# Mutating an antibody against a bacterial cold-shock protein

A lone tryptophan sits on the strands of this bacterial cold-shock protein, beside other aromatic rings and bordered by charged loops. An antibody Fv is modelled against this surface.

Target: MAERETGTVKWFSNEKGYGFIVAEERDEDLFVHYSEIDADGFKSLEENDRVEFSVGHTDKGPNAQEVRVIG

Starting antibody: VH: QVQLVQSGAEVKKPGASVKVSCKASGYNSTYFAINWMRQAPGQGLEWMGWIPSYGGRTTYADKFQGRVTFTLDTSISTAYMELSRLRSDDTAVYYCARADSYGDIIQPNLEIWGQGTLVTVSS VL: DVVMTQSPLSLPVTLGQPASISCRSSQSGRYTNGKSLLHWYLQKPGQSPQLLIYLTSMRDSGVPDRFSGSGSGTDFTLKISRVEAEDVGVYYCMQLLDSSGTFGQGTKLEIK

This is the structural model for those sequences.
């Protein structure tokens, strides 16, 4: 199982289905796509949600994966 | 933590070109966009465009299309803005600013700015 | 072509009093969960611009809570609940849409 990191949702667009997370252990913000949100029902995040996630990489850059709201 | 340090002031004649550098120092992600702005003396800020570091398209504001070129050398963490066919009304302080990105998705807020580079165009 | 119009352009304020700056866009900006892509920057004398408010109402890190942003559609407001000497400078609203970025003309805040 990949190591988990924590951060805070900077913004998320329900209309676009993506947003960015401020990672506690990184200087760069991490992209998050709605398909990576680990939730039942409508996959969404709100600004300032505290989250945990693993970090993946694509040819576009780093992204947050298996994102779960924790506070 | 990340700082953008720009090249020094330039004095140019009309018709010449100028190339301003913007070097990132400190921790530096490889996935970002550099925005370029300018501010003529006593005037407001004017957006010139942006260049993503990877996977996106360079964009120039309509006013500068055809006269400005943005480039990026990731091996030395340095962005460049070159403005050609200079006129006296190109006299301004030129700023770079950084936003994090993911492919062609650029965050809209500019949190980190360079110190500015004065370019003076005079005969 | 988006035009951003600020008012007032000059804002003398007594220290400790509130201040309000208006920004109007000629076109409605893109929304993110009900917030527009509208940002506020402060340029203090002799300095580079610094981000204050992003996405209409979100304070950047380290920005005092006496600064607040609001608005929707084409009309936006920056408020300072109690002006301090360090708040002197020029305030710019800014909208970045697709391949077009536009700053307002600026509002010069001064202590009278």
């Amino acid at each position: 199982m990949a190591e988990r990191e924590t951060g805070t949702v900077k913004w998320f667009s329900n209309e676009k289905g993506y947003g960015f997370i401020v990672a506690e252990e990184r200087d760069e913000d991490l992209f998050v796509h709605y398909s990576e949100i680990d939730a039942d029902g409508f996959k969404s995040l709100e600004e300032n949600d505290r989250v945990e996630f693993s970090v993946g990489h694509t040819d576009k850059g780093p992204n947050a994966q298996e994102v779960r709201v924790i506070g | 933590q990340v700082q953008l340090v720009q090249s020094g002031a330039e004095v140019k004649k009309p018709g010449a070109s100028v190339k301003v550098s913007c070097k990132a120092s400190g921790y530096n992600s490889t996935y970002f966009a550099i925005n370029w702005m300018r501010q003529a003396p006593g005037q407001g800020l004017e957006w010139m465009g942006w260049i993503p570091s990877y996977g996106g398209r360079t964009t120039y504001a309509d006013k500068f299309q055809g006269r400005v070129t943005f480039t990026l050398d990731t091996s030395i963490s340095t962005a460049y803005m070159e403005l050609s066919r200079l006129r006296s009304d190109d006299t301004a302080v030129y700023y770079c600013a950084r936003a994090d990105s993911y492919g062609d998705i650029i965050q809209p807020n500019l949190e980190i700015w360079g110190q500015g580079t004065l370019v003076t165009v005079s005969s | 072509d988006v035009v951003m119009t600020q008012s007032p352009l000059s804002l003398p304020v007594t220290l400790g009093q509130p201040a309000s700056i208006s920004c109007r866009s000629s076109q409605s900006g893109r929304y993110t969960n009900g917030k527009s892509l509208l940002h506020w920057y402060l340029q203090k004398p002799g300095q580079s611009p610094q981000l204050l408010i992003y996405l209409t109402s979100m304070r950047d890190s380290g920005v005092p809570d006496r600064f607040s942003g609001s608005g929707s559609g084409t009309d936006f407001t920056l408020k300072i609940s109690r002006v301090e000497a360090e708040d002197v400078g020029v305030y710019y609203c800014m909208q970045l849409l697709d391949s077009s970025g536009t700053f307002g003309q600026g509002t010069k805040l001064e202590i009278k």

All structures and binding changes here come from computational prediction, not measurement. Numbering is sequential along each chain. Each variant is built on and compared with the reference, the best design so far.

## Light-chain R30W and Y54D

Is light-chain R30W with Y54D an upgrade?

Result: No, a predicted downgrade. Light-chain Y54 rests against target K10, whereas aspartate forms a salt bridge with it. Position 30 makes no steady contact either way. The new charge pair apparently cannot offset losing the ring and packing elsewhere, on target S13, D27 and D29.

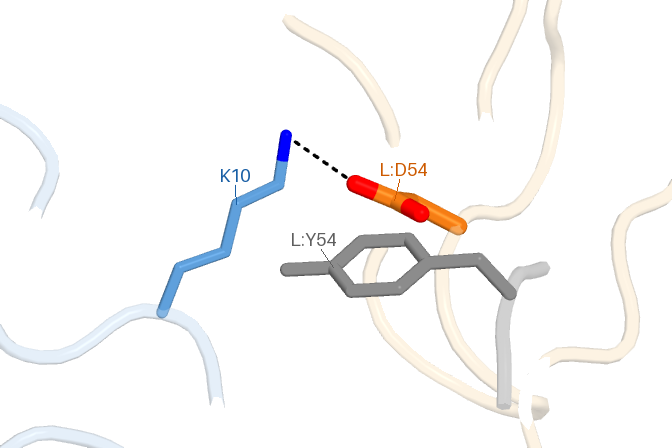
Light-chain Y54D beside target K10, with the old side chain gray, the new orange and the target blue. Dashes in these pictures mark polar contacts in a single prediction; some don't hold up in repeat predictions, and the text doesn't count them.

## Heavy-chain G56S and N109F

Do heavy-chain G56S and N109F give better affinity than the reference has?

Result: No, far poorer predicted affinity. Beforehand, G56 has no steady contact and N109 only grazes target K10. The variant cannot be placed reliably, so contacts do not explain the loss.

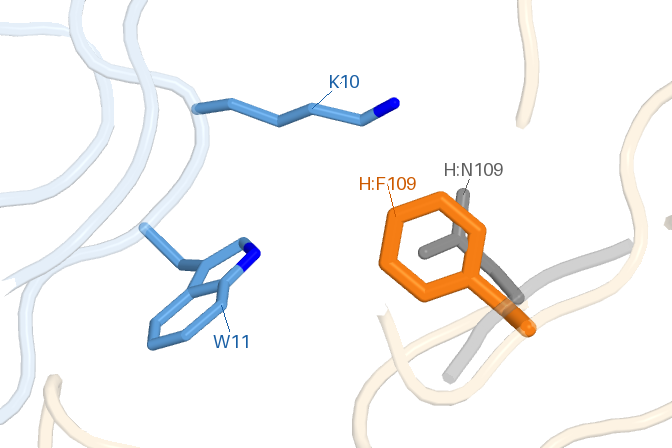
Heavy-chain N109F, overlaid on the reference pose near target K10 and W11.

## Heavy-chain Y27R, Y31H and G103K

Do heavy-chain Y27R, Y31H and G103K compromise recognition?

Result: Yes, predicted recognition suffers badly. In the reference, Y27 contacts target D27, Y31 lies against target K60 through P62, and G103 bonds backbone to backbone with target K60. The new pose is uncertain, but added positive charge near that lysine may be unfavorable.

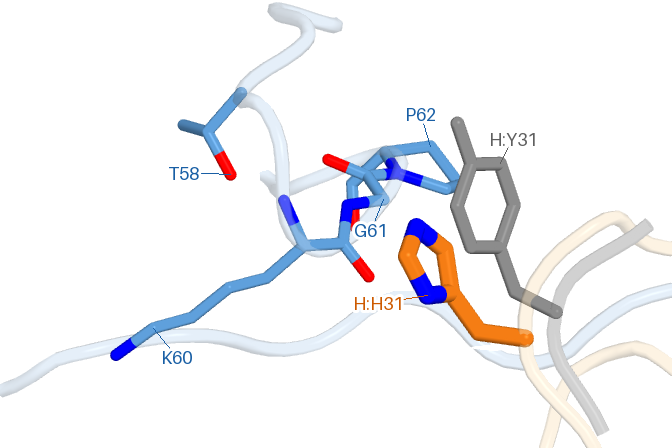
Heavy-chain Y31H, overlaid on the reference pose near target K60, G61 and P62.

## Heavy-chain N109F and light-chain M58L

Is heavy-chain N109F with light-chain M58L an upgrade?

Result: Yes, a predicted upgrade, and the new reference. Heavy-chain F109 packs against target W11, while light-chain L58 keeps methionine's contact with target E47. The pose shifts, and heavy-chain D100 gains a salt bridge to target K10. Aromatic packing plausibly helps, though neither mutation is isolated and N109F fares badly alongside G56S.

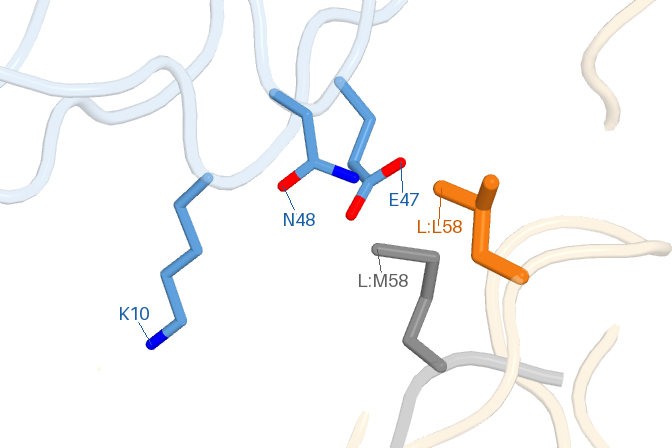
Light-chain M58L beside target K10, E47 and N48.

## Heavy-chain S29V, Y54S and I105V

Do heavy-chain S29V, Y54S and I105V improve affinity?

Result: No, modelled affinity is poorer. Position 29 still touches target E28, and V105 keeps target Y18 and F31 while adding F20. Serine at 54 loses tyrosine's packing against target K60, a possible cause.

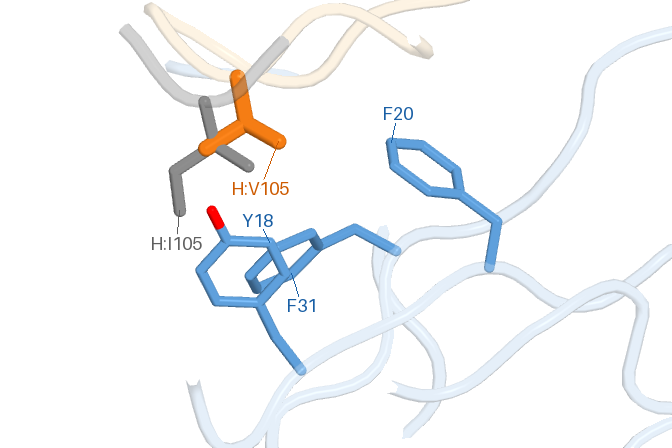
Heavy-chain I105V beside target Y18, F20 and F31.

## Heavy-chain N28F and Y54R

Do heavy-chain N28F and Y54R compromise recognition?

Result: Yes, predicted recognition is compromised. Position 28 stays unengaged, while R54 gives up target K60 and merely brushes D59. Both replacements of heavy-chain Y54 accompany losses, suggesting that a ring suits the lysine's hydrocarbon stem.

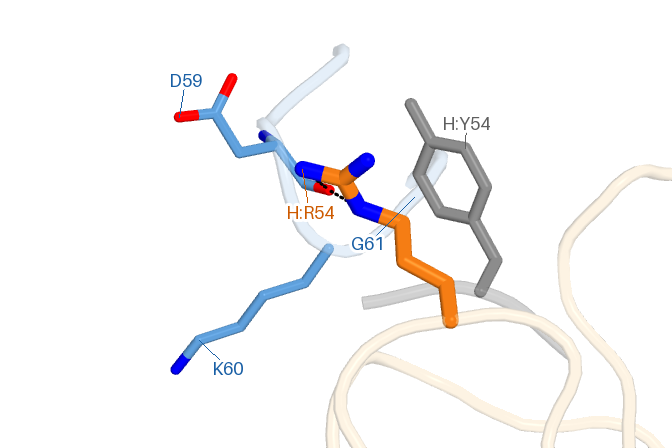
Heavy-chain Y54R beside target D59, K60 and G61.

## Heavy-chain S29Y and T30H

Is heavy-chain S29Y with T30H an upgrade?

Result: No, a large predicted downgrade. Y29 loses most of serine's contact with target E28, and H30 keeps a side-chain hydrogen bond to it but not threonine's backbone bond. The pose shifts, perhaps to fit the bulk, and heavy-chain Q107 loses its hydrogen bond to target W11.

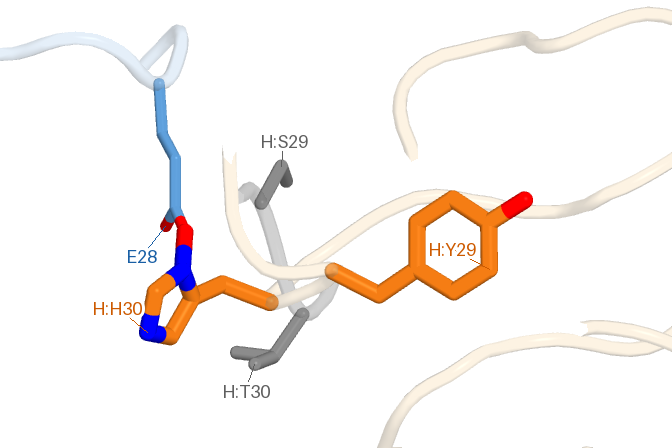
Heavy-chain S29Y and T30H beside target E28.

## Heavy-chain S29D, light-chain Y54F and D98I

Does heavy-chain S29D with light-chain Y54F and D98I improve affinity?

Result: No, computed affinity is far poorer. In the reference, heavy-chain S29 touches target E28, light-chain Y54 skims the surface, and light-chain D98 pairs with target K16. No dependable pose emerges, but placing two acids together and removing a salt bridge could both hurt.

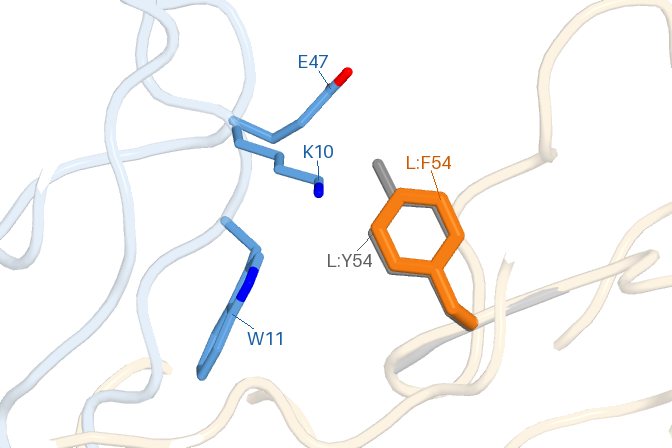
Light-chain Y54F, overlaid on the reference pose near target K10, W11 and E47.

## Heavy-chain D100V and light-chain Y31L

Do heavy-chain D100V and light-chain Y31L compromise recognition?

Result: No, predicted recognition improves, and both carry forward. Heavy-chain D100 pairs with target K10 but sits near acidic D29; valine sheds both interactions and touches target E28 in a shifted pose. Light-chain L31 trades target E15 for W11, S13 and K16. Less repulsion and better packing may both contribute.

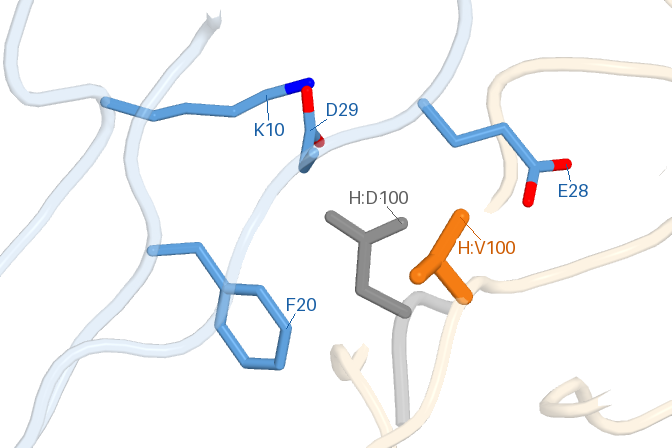
Heavy-chain D100V among target K10, F20, E28 and D29.

## Heavy-chain N28T and V100D

Is heavy-chain N28T with V100D an upgrade?

Result: No, a modelled downgrade. T28 only grazes target D27. Aspartate at 100 regains the bridge to target K10 but again approaches target D29, and that repulsion may outweigh the attraction.

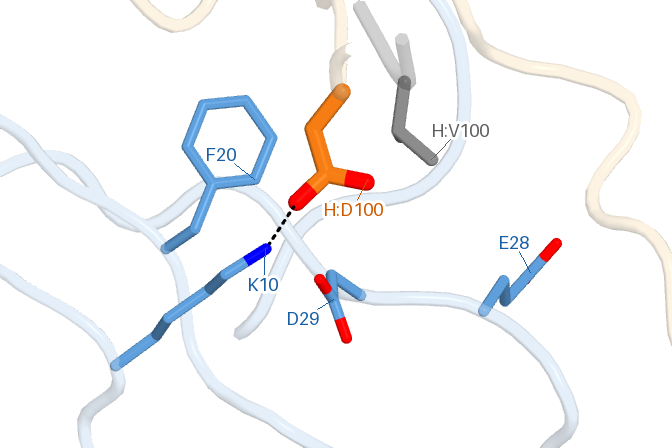
Heavy-chain V100D among target K10, F20, E28 and D29.

## Heavy-chain N28T and light-chain G29F

Do heavy-chain N28T and light-chain G29F give better affinity?

Result: No, predicted affinity is about equal, so the reference stays. Neither position holds the target before or after, with T28 just brushing target E28. This points to V100D as the previous variant's likelier liability.

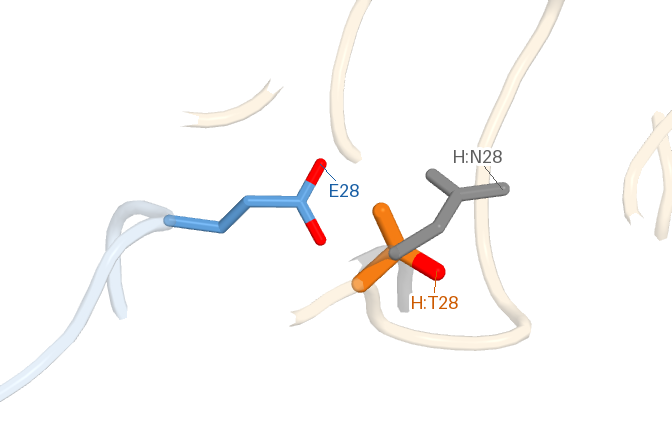
Heavy-chain N28T beside target E28.

## Heavy-chain R98H and light-chain N33R

Do heavy-chain R98H and light-chain N33R compromise recognition?

Result: Yes, computed recognition is compromised. Histidine loses arginine's salt bridge to target E28, probably being too short and mostly uncharged. Light-chain R33 exchanges hydrogen bonds with target F12 and N14 for packing against E15. Either change could matter.

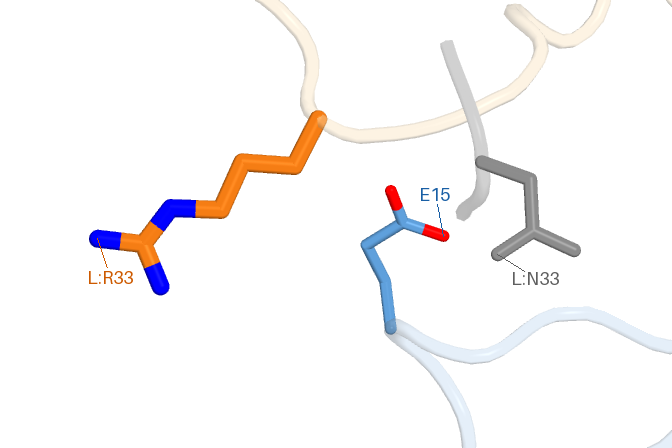
Light-chain N33R near target E15, with the reference antibody overlaid on the new pose.

## Heavy-chain F109V and E111D

Is heavy-chain F109V with E111D an upgrade?

Result: No, a steep predicted downgrade. In the reference, F109 rests on target K10 and W11, and E111 forms a salt bridge with that lysine. Shorter side chains may fail to reach, though there is no trustworthy pose to confirm it.

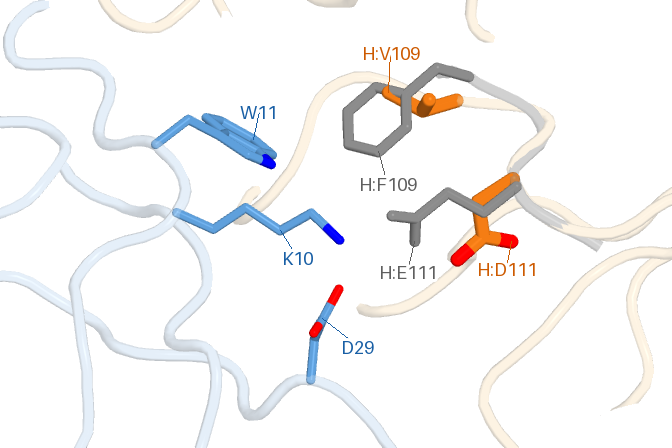
Heavy-chain F109V and E111D, overlaid on the reference pose near target K10, W11 and D29.

## Heavy-chain N28T and P52T, light-chain N33D

Do heavy-chain N28T and P52T with light-chain N33D improve affinity?

Result: Yes, predicted affinity is better, making this the reference. None of the new residues makes steady contact, and light-chain D33 drops asparagine's bonds to target F12 and N14. Elsewhere, heavy-chain V100 gains target F20 and heavy-chain P108 gains target W11. The benefit may be indirect and cannot be assigned to one mutation.

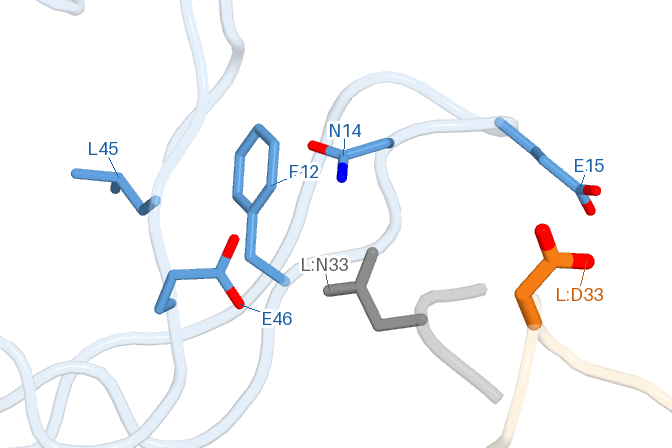
Light-chain N33D near target F12, N14 and E15.

## Light-chain L31Y and D33R

Do light-chain L31Y and D33R compromise recognition?

Result: Yes, predicted recognition falls sharply. Y31 abandons leucine's packing on target W11, S13 and K16 and scarcely reaches E15. R33 gains a hydrogen bond to target F12's backbone and a salt bridge to E46. These apparently cannot compensate, especially as heavy-chain P108 leaves target W11 and light-chain R30 loses its bridge to target E15.

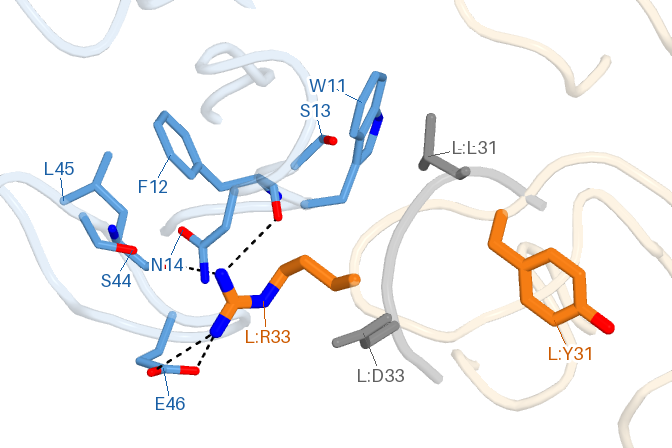
Light-chain L31Y and D33R near target W11, F12, S13 and E46.

## The best design

The best variant carries heavy-chain N28T, P52T, D100V and N109F with light-chain Y31L, N33D and M58L. Its interface is confidently modelled, and its predicted binding is far better than the starting antibody's.

Final antibody: VH: QVQLVQSGAEVKKPGASVKVSCKASGYTSTYFAINWMRQAPGQGLEWMGWITSYGGRTTYADKFQGRVTFTLDTSISTAYMELSRLRSDDTAVYYCARAVSYGDIIQPFLEIWGQGTLVTVSS VL: DVVMTQSPLSLPVTLGQPASISCRSSQSGRLTDGKSLLHWYLQKPGQSPQLLIYLTSLRDSGVPDRFSGSGSGTDFTLKISRVEAEDVGVYYCMQLLDSSGTFGQGTKLEIK

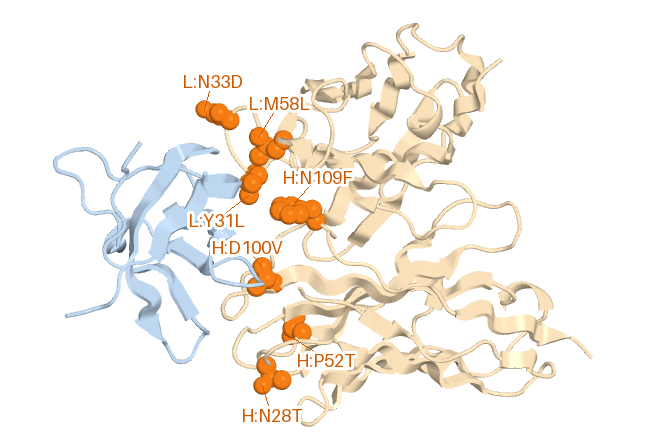
The final complex, with the target pale blue, the antibody pale orange and mutated side chains as orange spheres.

## What this target wants

The predictions favor nonpolar cover for the target's aromatic strands. Heavy-chain P108 and F109 and light-chain L31 and L55 surround target W11, which also hydrogen-bonds to heavy-chain Q107. From CDR-H3, V100 covers target F20, while I105 covers target Y18 and F31.

At the target's K60 loop, they favor tyrosines at heavy-chain 31, 54 and 102, with heavy-chain G103 supplying a backbone hydrogen bond. Complementary charges complete the site: heavy-chain R98 and E111 meet target E28 and K10, and light-chain R30 and K35 meet target E15 and E47.

The predictions disfavor an acid at heavy-chain 100, added bulk at heavy-chain 29 and 30, shortening heavy-chain 109 and 111, and arginine at light-chain 33. These preferences are inferred from grouped mutations, but one pattern recurs: avoid gaining a salt bridge at the expense of packing.